The target is a DUF4878 domain-containing protein from Bacteroidales, or possibly one domain of it.

Target sequence: MTRPTILTWLLSVCMSISVTTSCGTDTQANKEQSKPLPPLITKEQIKEIYSLYIQKDYAAYADEMLSCDDKPESYKRQIAILLEQHATEHAEEEGNVTGFEVNTIKPQANGQAAEVYLNITYANGNTEEIQLLFIHDGLRWRLR

Starting nanobody, numbered sequentially along the chain like the target: EVQLVESGGGLVQAGGSLRLSCVASGITLSDGISAWYRQPPGNERDWVATILGKASLQADSVKGRFTVSRDNAKNTLYLQMNSLEPEDTATYYCWDDYYRIWGQGTLVTVSS

Structure prediction before any mutation:
Amino acid sequence: MTRPTILTWLLSVCMSISVTTSCGTDTQANKEQSKPLPPLITKEQIKEIYSLYIQKDYAAYADEMLSCDDKPESYKRQIAILLEQHATEHAEEEGNVTGFEVNTIKPQANGQAAEVYLNITYANGNTEEIQLLFIHDGLRWRLR
Amino acid sequence: EVQLVESGGGLVQAGGSLRLSCVASGITLSDGISAWYRQPPGNERDWVATILGKASLQADSVKGRFTVSRDNAKNTLYLQMNSLEPEDTATYYCWDDYYRIWGQGTLVTVSS
């Protein structure tokens, strides 16, 4: 049978939708009630999540990743190891991150997702712009 | 159409090598997380290897024998499999974490 890969994406959206408070009179799928849009992700929320990566708390960073929700703890540990290896290799080339700044937040998917651009400054003085994608899972903003 | 297509599987003798390819279409593989999984006959799908940028991690059972790589110019994920053993017999699947999609799989059979 089909793995729920596409379903996992839809389940993330459905988890956002299945919360709550439908006291509506209609049951038709085409008339899905639009939920109030969540407030767009803020710079403070973005910094809170990305600071986990900067502080080398890769286990906590992986917990913010939506893709890890339906995976065993062993998978999350593997991702944390990979994140550490990636960060270590980058630091050998550029030095540690000395600062970062949220540059641009672009709403996506009717405000249920956001493309976020960060400017990263490294110890060697180089800068880099990276892209993160956040998605609201119905309860909070998650890194995608 | 958004899809991942694996290729390069086949019958190989123990001790041999194969290189699997996973070509993405309709999406762009990125400096994100991509992976290989495998499903041995009659068993569940097991993790094989994951890549993020240039960093990679392999399952203990394949460490030192399998190497995952990605060529972003070709939009292709690779799995180089060396020193193949009969226990490596499985259908191998490509996974992209950003788009959360699987490929159709490619069968690898390792004979003794």
């Amino acid at each position: 049978m089909t793995r729920p890969t596409i379903l996992t994406w839809l389940l993330s959206v459905c988890m956002s939708i299945s919360v709550t408070t439908s006291c509506g009179t209609d049951t038709q799928a085409n008339k899905e009630q639009s939920k109030p849009l969540p407030p767009l992700i803020t710079k403070e929320q973005i910094k809170e999540i990305y600071s986990l990566y900067i502080q080398k708390d890769y286990a906590a960073y992986a917990d913010e990743m939506l893709s890890c929700d339906d995976k065993p703890e062993s998978y999350k540990r593997q991702i944390a190891i990979l994140l550490e290896q990636h960060a270590t290799e980058h630091a050998e080339e550029e030095g540690n991150v000395t600062g970062f700044e949220v540059n641009t937040i672009k709403p996506q998917a009717n405000g249920q997702a956001a493309e976020v651009y960060l400017n990263i400054t490294y110890a060697n003085g180089n800068t880099e712009e990276i892209q993160l994608l956040f998605i609201h899972d119905g309860l909070r903003w998650r890194l995608r | 159409e958004v899809q991942l297509v694996e290729s390069g599987g086949g019958l190989v003798q123990a001790g041999g090598s194969l290189r699997l390819s996973c070509v993405a279409s309709g999406i762009t593989l990125s400096d994100g997380i991509s992976a290989w999984y495998r499903q041995p006959p009659g068993n569940e799908r097991d993790w094989v290897a994951t890549i993020l940028g240039k960093a990679s991690l392999q399952a203990d059972s394949v460490k030192g024998r399998f190497t995952v790589s990605r060529d972003n110019a070709k939009n292709t994920l690779y799995l180089q499999m060396n020193s193949l053993e009969p226990e490596d017999t499985a259908t191998y699947y490509c996974w992209d974490d950003y788009y959360r999609i699987w490929g159709q799989g490619t069968l690898v059979t390792v004979s003794s």

All structures and effects on binding are computed estimates, untested by experiment.

Round 1 makes I33V/L52M/R100H in the binder, and predicted affinity declines from the starting design. Originally, I33 in CDR1 rests on target I79, L52 in CDR2 meets target L82, L83 and H86, and R100 in CDR3 forms a salt bridge with target D70. The variant has no reliable modelled pose, so no single replacement can be blamed.

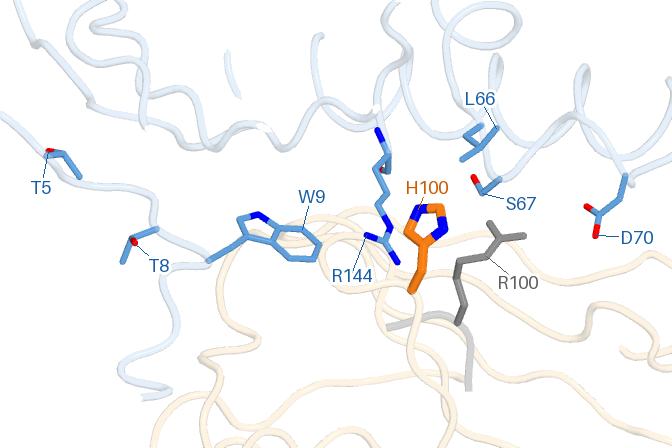
R100H near target S67, D70 and R144, with old side chains gray, new ones orange and target residues blue. Each close-up shows one of several predicted models, with close polar atoms joined by dashes; some don't hold up in repeat predictions, and the text doesn't count them.

In round 2, the D97N/Y98W/R100D variant is predicted to bind better than the running best. The pose shifts, and binder position 97 trades a hydrogen bond to target S67 for backbone hydrogen bonding with R144. Y98 lay against target L133, whereas the larger W98 also covers E115, Q131 and L132. R100 sat near the like-charged target K71, while D100 forms salt bridges with target R3 and R144. Binder W47 and W95 also gain target Y75 and S67, respectively. Broader packing and better charge matching plausibly both help, and all three replacements carry forward.

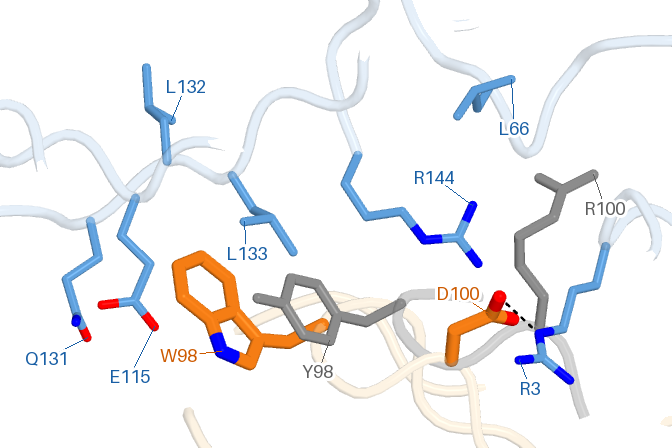
Y98W and R100D with target R3, E115, Q131, L132, L133 and R144.

For round 3's I27V/S30N/I33M variant, predicted binding improves greatly. Binder positions 27 and 30 have no lasting target contact before or after. I33 only grazes target M65, but the longer, flexible M33 settles against it, and binder A55 gains contact with target H86. Methionine's reach is the likeliest explanation, though it is not tested alone. This variant becomes the running best.

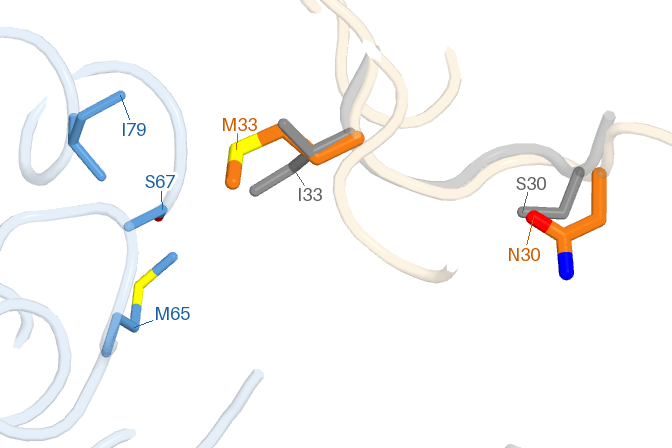
I33M and S30N with target M65, S67 and I79.

Round 4 tries L52V/G53P/L57F, which appears in the modelling to compromise binding severely. The binder shifts, and V52 lies against target W9 instead of L82, L83 and H86. P53 loses glycine's faint contact with target H86. F57 keeps target Q78 and L82 but exchanges I81 for Y75 and I79. Binder T50 also leaves target L82, suggesting that the reshaped CDR2 fits this helical surface poorly.

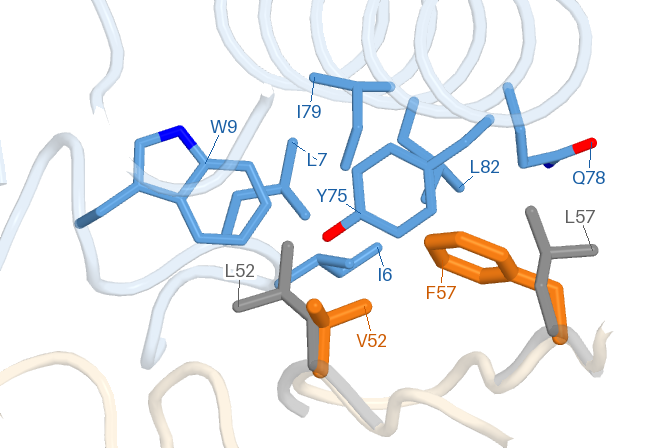
L57F and L52V with target W9, Y75, Q78, I79 and L82, the old binder laid onto the new pose.

Swap in L52T/S56K/N97F for round 5, and the binder is expected to end up much weaker. No dependable pose emerges. Threonine offers less nonpolar surface than L52 for target L82 and L83, lysine adds charge where S56 skims target L82 and Q85, and phenylalanine lacks the amide that N97 brings to target R144. Any of these could matter.

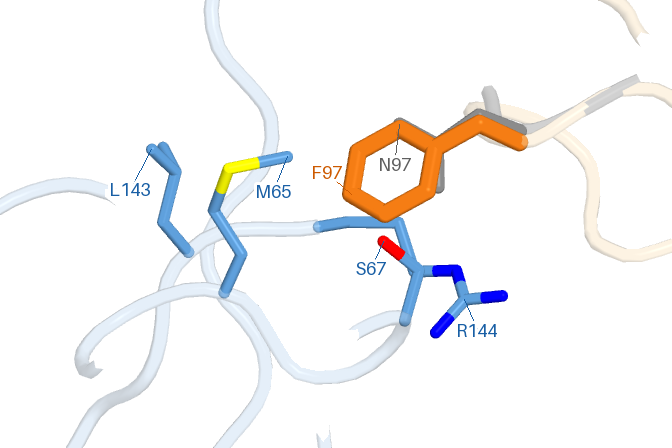
N97F near target M65, S67 and R144, the variant laid onto the earlier design's pose.

Round 6, L52I/G53N/N97S, brings a steep predicted decline from the running best. Again the model cannot place the binder with confidence. Isoleucine branches closer to the backbone than leucine, asparagine adds bulk beside target H86, and serine shortens the side chain facing target R144. Even modest replacements can be costly in combination.

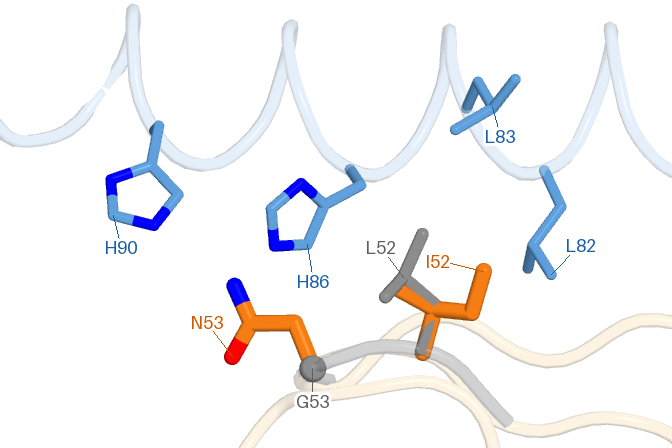
L52I and G53N near target L82, L83 and H86, the variant laid onto the earlier design's pose.

In round 7, the L57I variant is predicted to bind better than the running best. Both CDR2 side chains nestle against target Q78, I81 and L82, so the contacts alone do not explain the gain. The pose shifts, and isoleucine's branching may simply fit this helix better. I57 carries forward into the new running best.

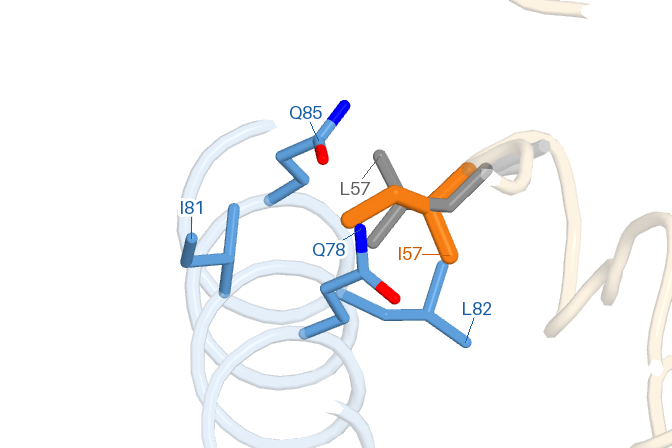
L57I with target Q78, I81, L82 and Q85.

For round 8's L52M/I57G/N97H variant, computed binding deteriorates sharply. M52 keeps target L82 but exchanges H86 for L83. G57, lacking a side chain, only brushes target Q78 and L82, while H97 retains a backbone hydrogen bond to target R144. As the pose shifts, binder M33 loses target M65 and W98 loses target L133. Thinner packing across the interface is a plausible cause.

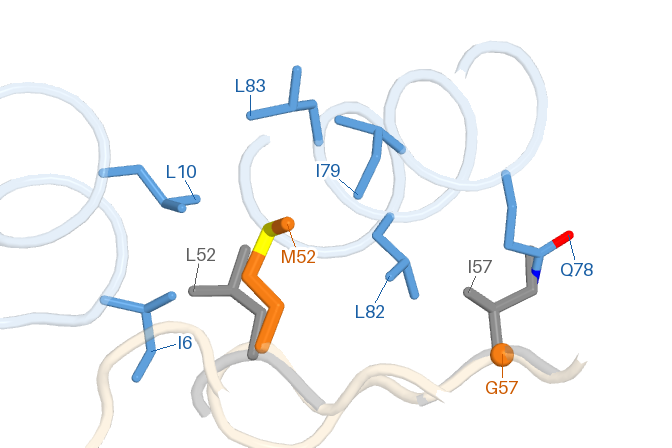
L52M and I57G with target Q78, I79, L82 and L83, the old binder laid onto the new pose.

Round 9 tests D100I alone, and the prediction is that it badly compromises binding. I100 still lies against target R144 but cannot form aspartate's salt bridge. The binder moves, with I57 sliding from target I81 to I79, W95 leaving target S67 and W98 leaving target L132. This isolated replacement suggests that the charge pair helps hold the whole pose.

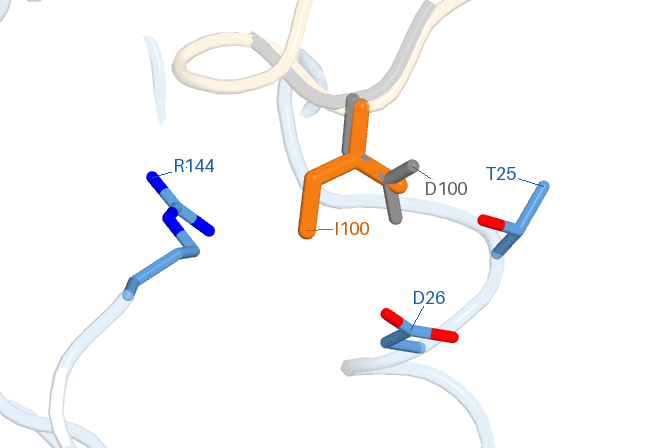
D100I with target T25, D26 and R144, the old binder laid onto the new pose.

Swap in I57Y/A59E/D100Y for round 10, and the expected result is a far weaker binder. There is no trustworthy pose to inspect. Y100 removes the charge paired with target R144, Y57 puts a large ring where isoleucine fits target Q78, I81 and L82, and E59 adds charge at a position with no stable contact.

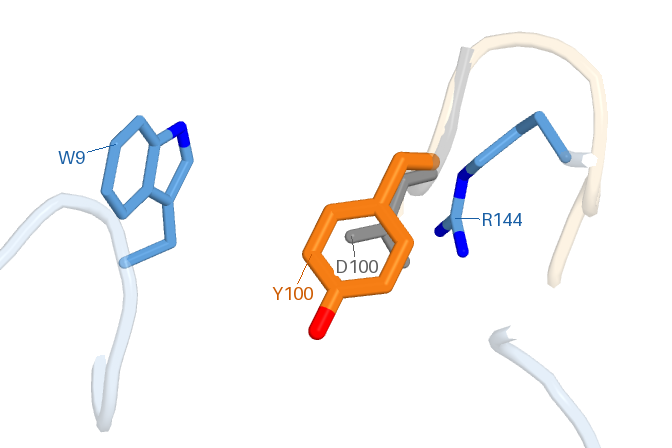
D100Y near target W9 and R144, the variant laid onto the earlier design's pose.

With G53S/I57S/N97K in round 11, predicted affinity falls far below the running best. The pose is again uncertain. S53 adds a side chain beside target H86, S57 offers little nonpolar surface to target I81 and L82, and K97 could bring a repelling positive charge toward target R144.

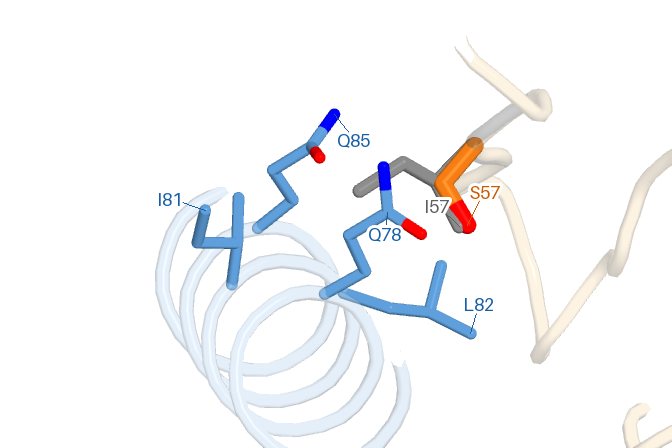
I57S near target Q78, I81, L82 and Q85, the variant laid onto the earlier design's pose.

Round 12's T50V/L52A/D100G variant is modelled as binding much worse than the running best. V50 preserves threonine's contact with target L82. The short A52 also keeps L82 but no longer reaches target H86, and G100 gives up the salt bridge, hardly meeting target R144. Binder I57 loses target I81 in the shifted pose. Trimming side chains in both CDR2 and CDR3 probably removes too much support.

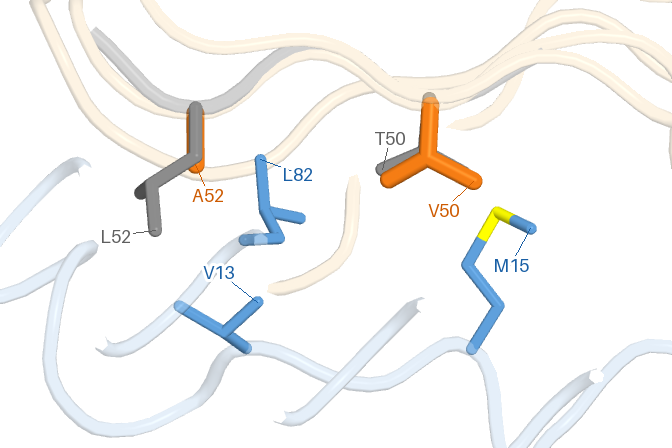
L52A and T50V with target V13, M15 and L82, the old binder laid onto the new pose.

For the L52F/N97Y/D100E variant of round 13, predicted binding deteriorates greatly. F52 adds target L83 to leucine's contacts, and E100 keeps the salt bridge with target R144. Y97 abandons the R144 backbone to lie against target S67 and hydrogen bond to Y75. The pose shifts, costing binder I57 its contact with target I81 and W95 its contact with target S67. Keeping the charge pair is evidently insufficient when these side chains all grow.

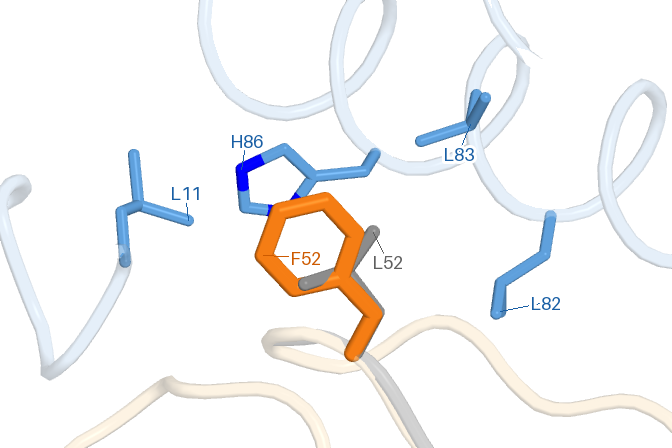
L52F with target L82, L83 and H86, the old binder laid onto the new pose.

In round 14, I57Y/A59L/N97D appears by computation to compromise binding heavily. No credible pose is found. Y57 may crowd the target helix, L59 enlarges a residue with no regular contact, and D97 loses the side-chain hydrogen bond donor that asparagine can offer the target R144 backbone. Their effects cannot be separated.

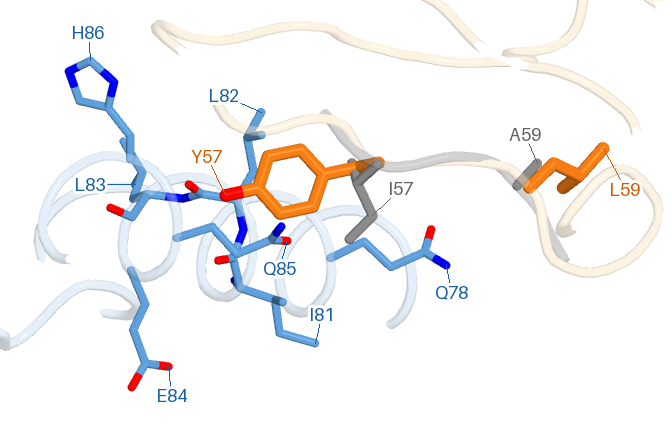
I57Y and A59L near target Q78, I81, L82 and Q85, the variant laid onto the earlier design's pose.

Swap in L52M/I57L/D100Y for round 15, and the binder is predicted to be much weaker. In a shifted pose, M52 adds target L83, while L57 keeps target Q78 and L82 but misses I81. Y100 rests on target L66 and R144 without a salt bridge. The added packing apparently cannot make up for these losses, in line with the single replacements at 57 and 100.

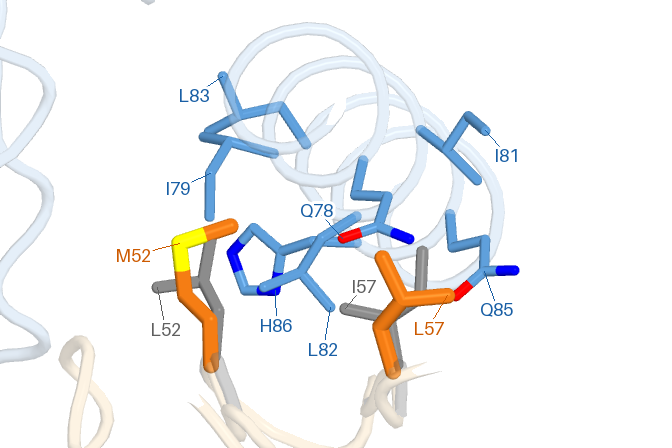
L52M and I57L with target Q78, I81, L82, L83 and H86.

Round 16, G53A/S56D/I57D, gives a large predicted drop from the running best. The pose moves, but A53 and D56 remain as marginal to the interface as their predecessors. D57 only skims target Q78, I81 and L82, where isoleucine sat snugly. A short, charged side chain is probably a poor partner for this largely nonpolar patch.

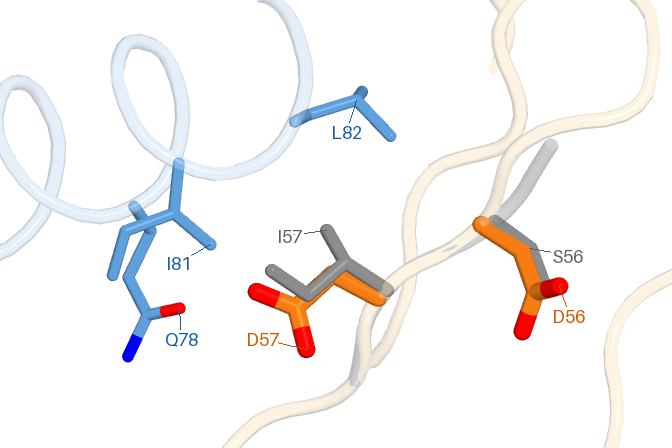
I57D and S56D with target Q78, I81 and L82, the old binder laid onto the new pose.

In round 17, the N97M variant is predicted to bind worse than the running best. M97 lies against target R144, but asparagine's hydrogen bond to that residue's backbone disappears and the pose shifts. Since this replacement comes alone, it suggests that nonpolar contact does not fully substitute for the hydrogen bond.

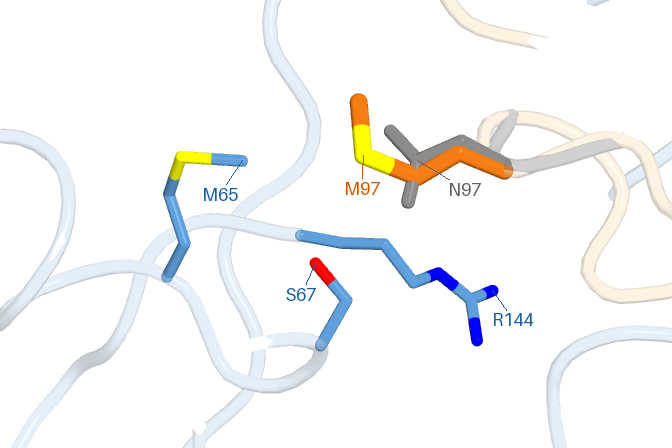
N97M with target M65, S67 and R144, the old binder laid onto the new pose.

The overall best is the round 7 design, carrying I27V/S30N/I33M/L57I/D97N/Y98W/R100D. It has a confidently modelled interface and is predicted to bind far better than the start.

Final sequence: EVQLVESGGGLVQAGGSLRLSCVASGVTLNDGMSAWYRQPPGNERDWVATILGKASIQADSVKGRFTVSRDNAKNTLYLQMNSLEPEDTATYYCWDNWYDIWGQGTLVTVSS

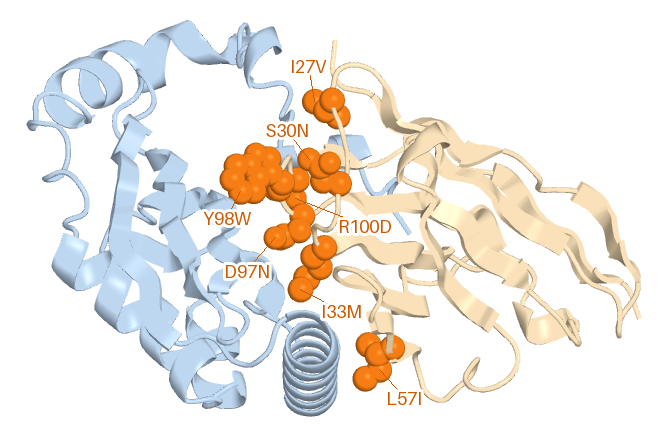
The whole final complex, with the target pale blue, the binder pale orange and side chains that differ from the start as orange spheres.

On the target's helical face, the predictions favor medium-sized nonpolar side chains: binder L52 against target L82 and H86, and I57 against target Q78, I81 and L82. Binder W47, T50 and A55 complete that surface. Elsewhere they favor the long M33 against target M65, W95 against target S67, and the broad ring of W98 across target strand residues Q131 to L133. At target R144, they favor a hydrogen bond donor at binder position 97 and a negative charge at 100, supplied by N97 and D100.

Single replacements support I57, N97 and D100 most directly, while the other preferences rest on combined replacements or contacts alone. The predictions argue against nonpolar substitutes at 97 and 100 and, less directly, against tiny, charged or aromatic residues at 57, replacing L52 or G53, and gaining new contacts at the expense of the established pose.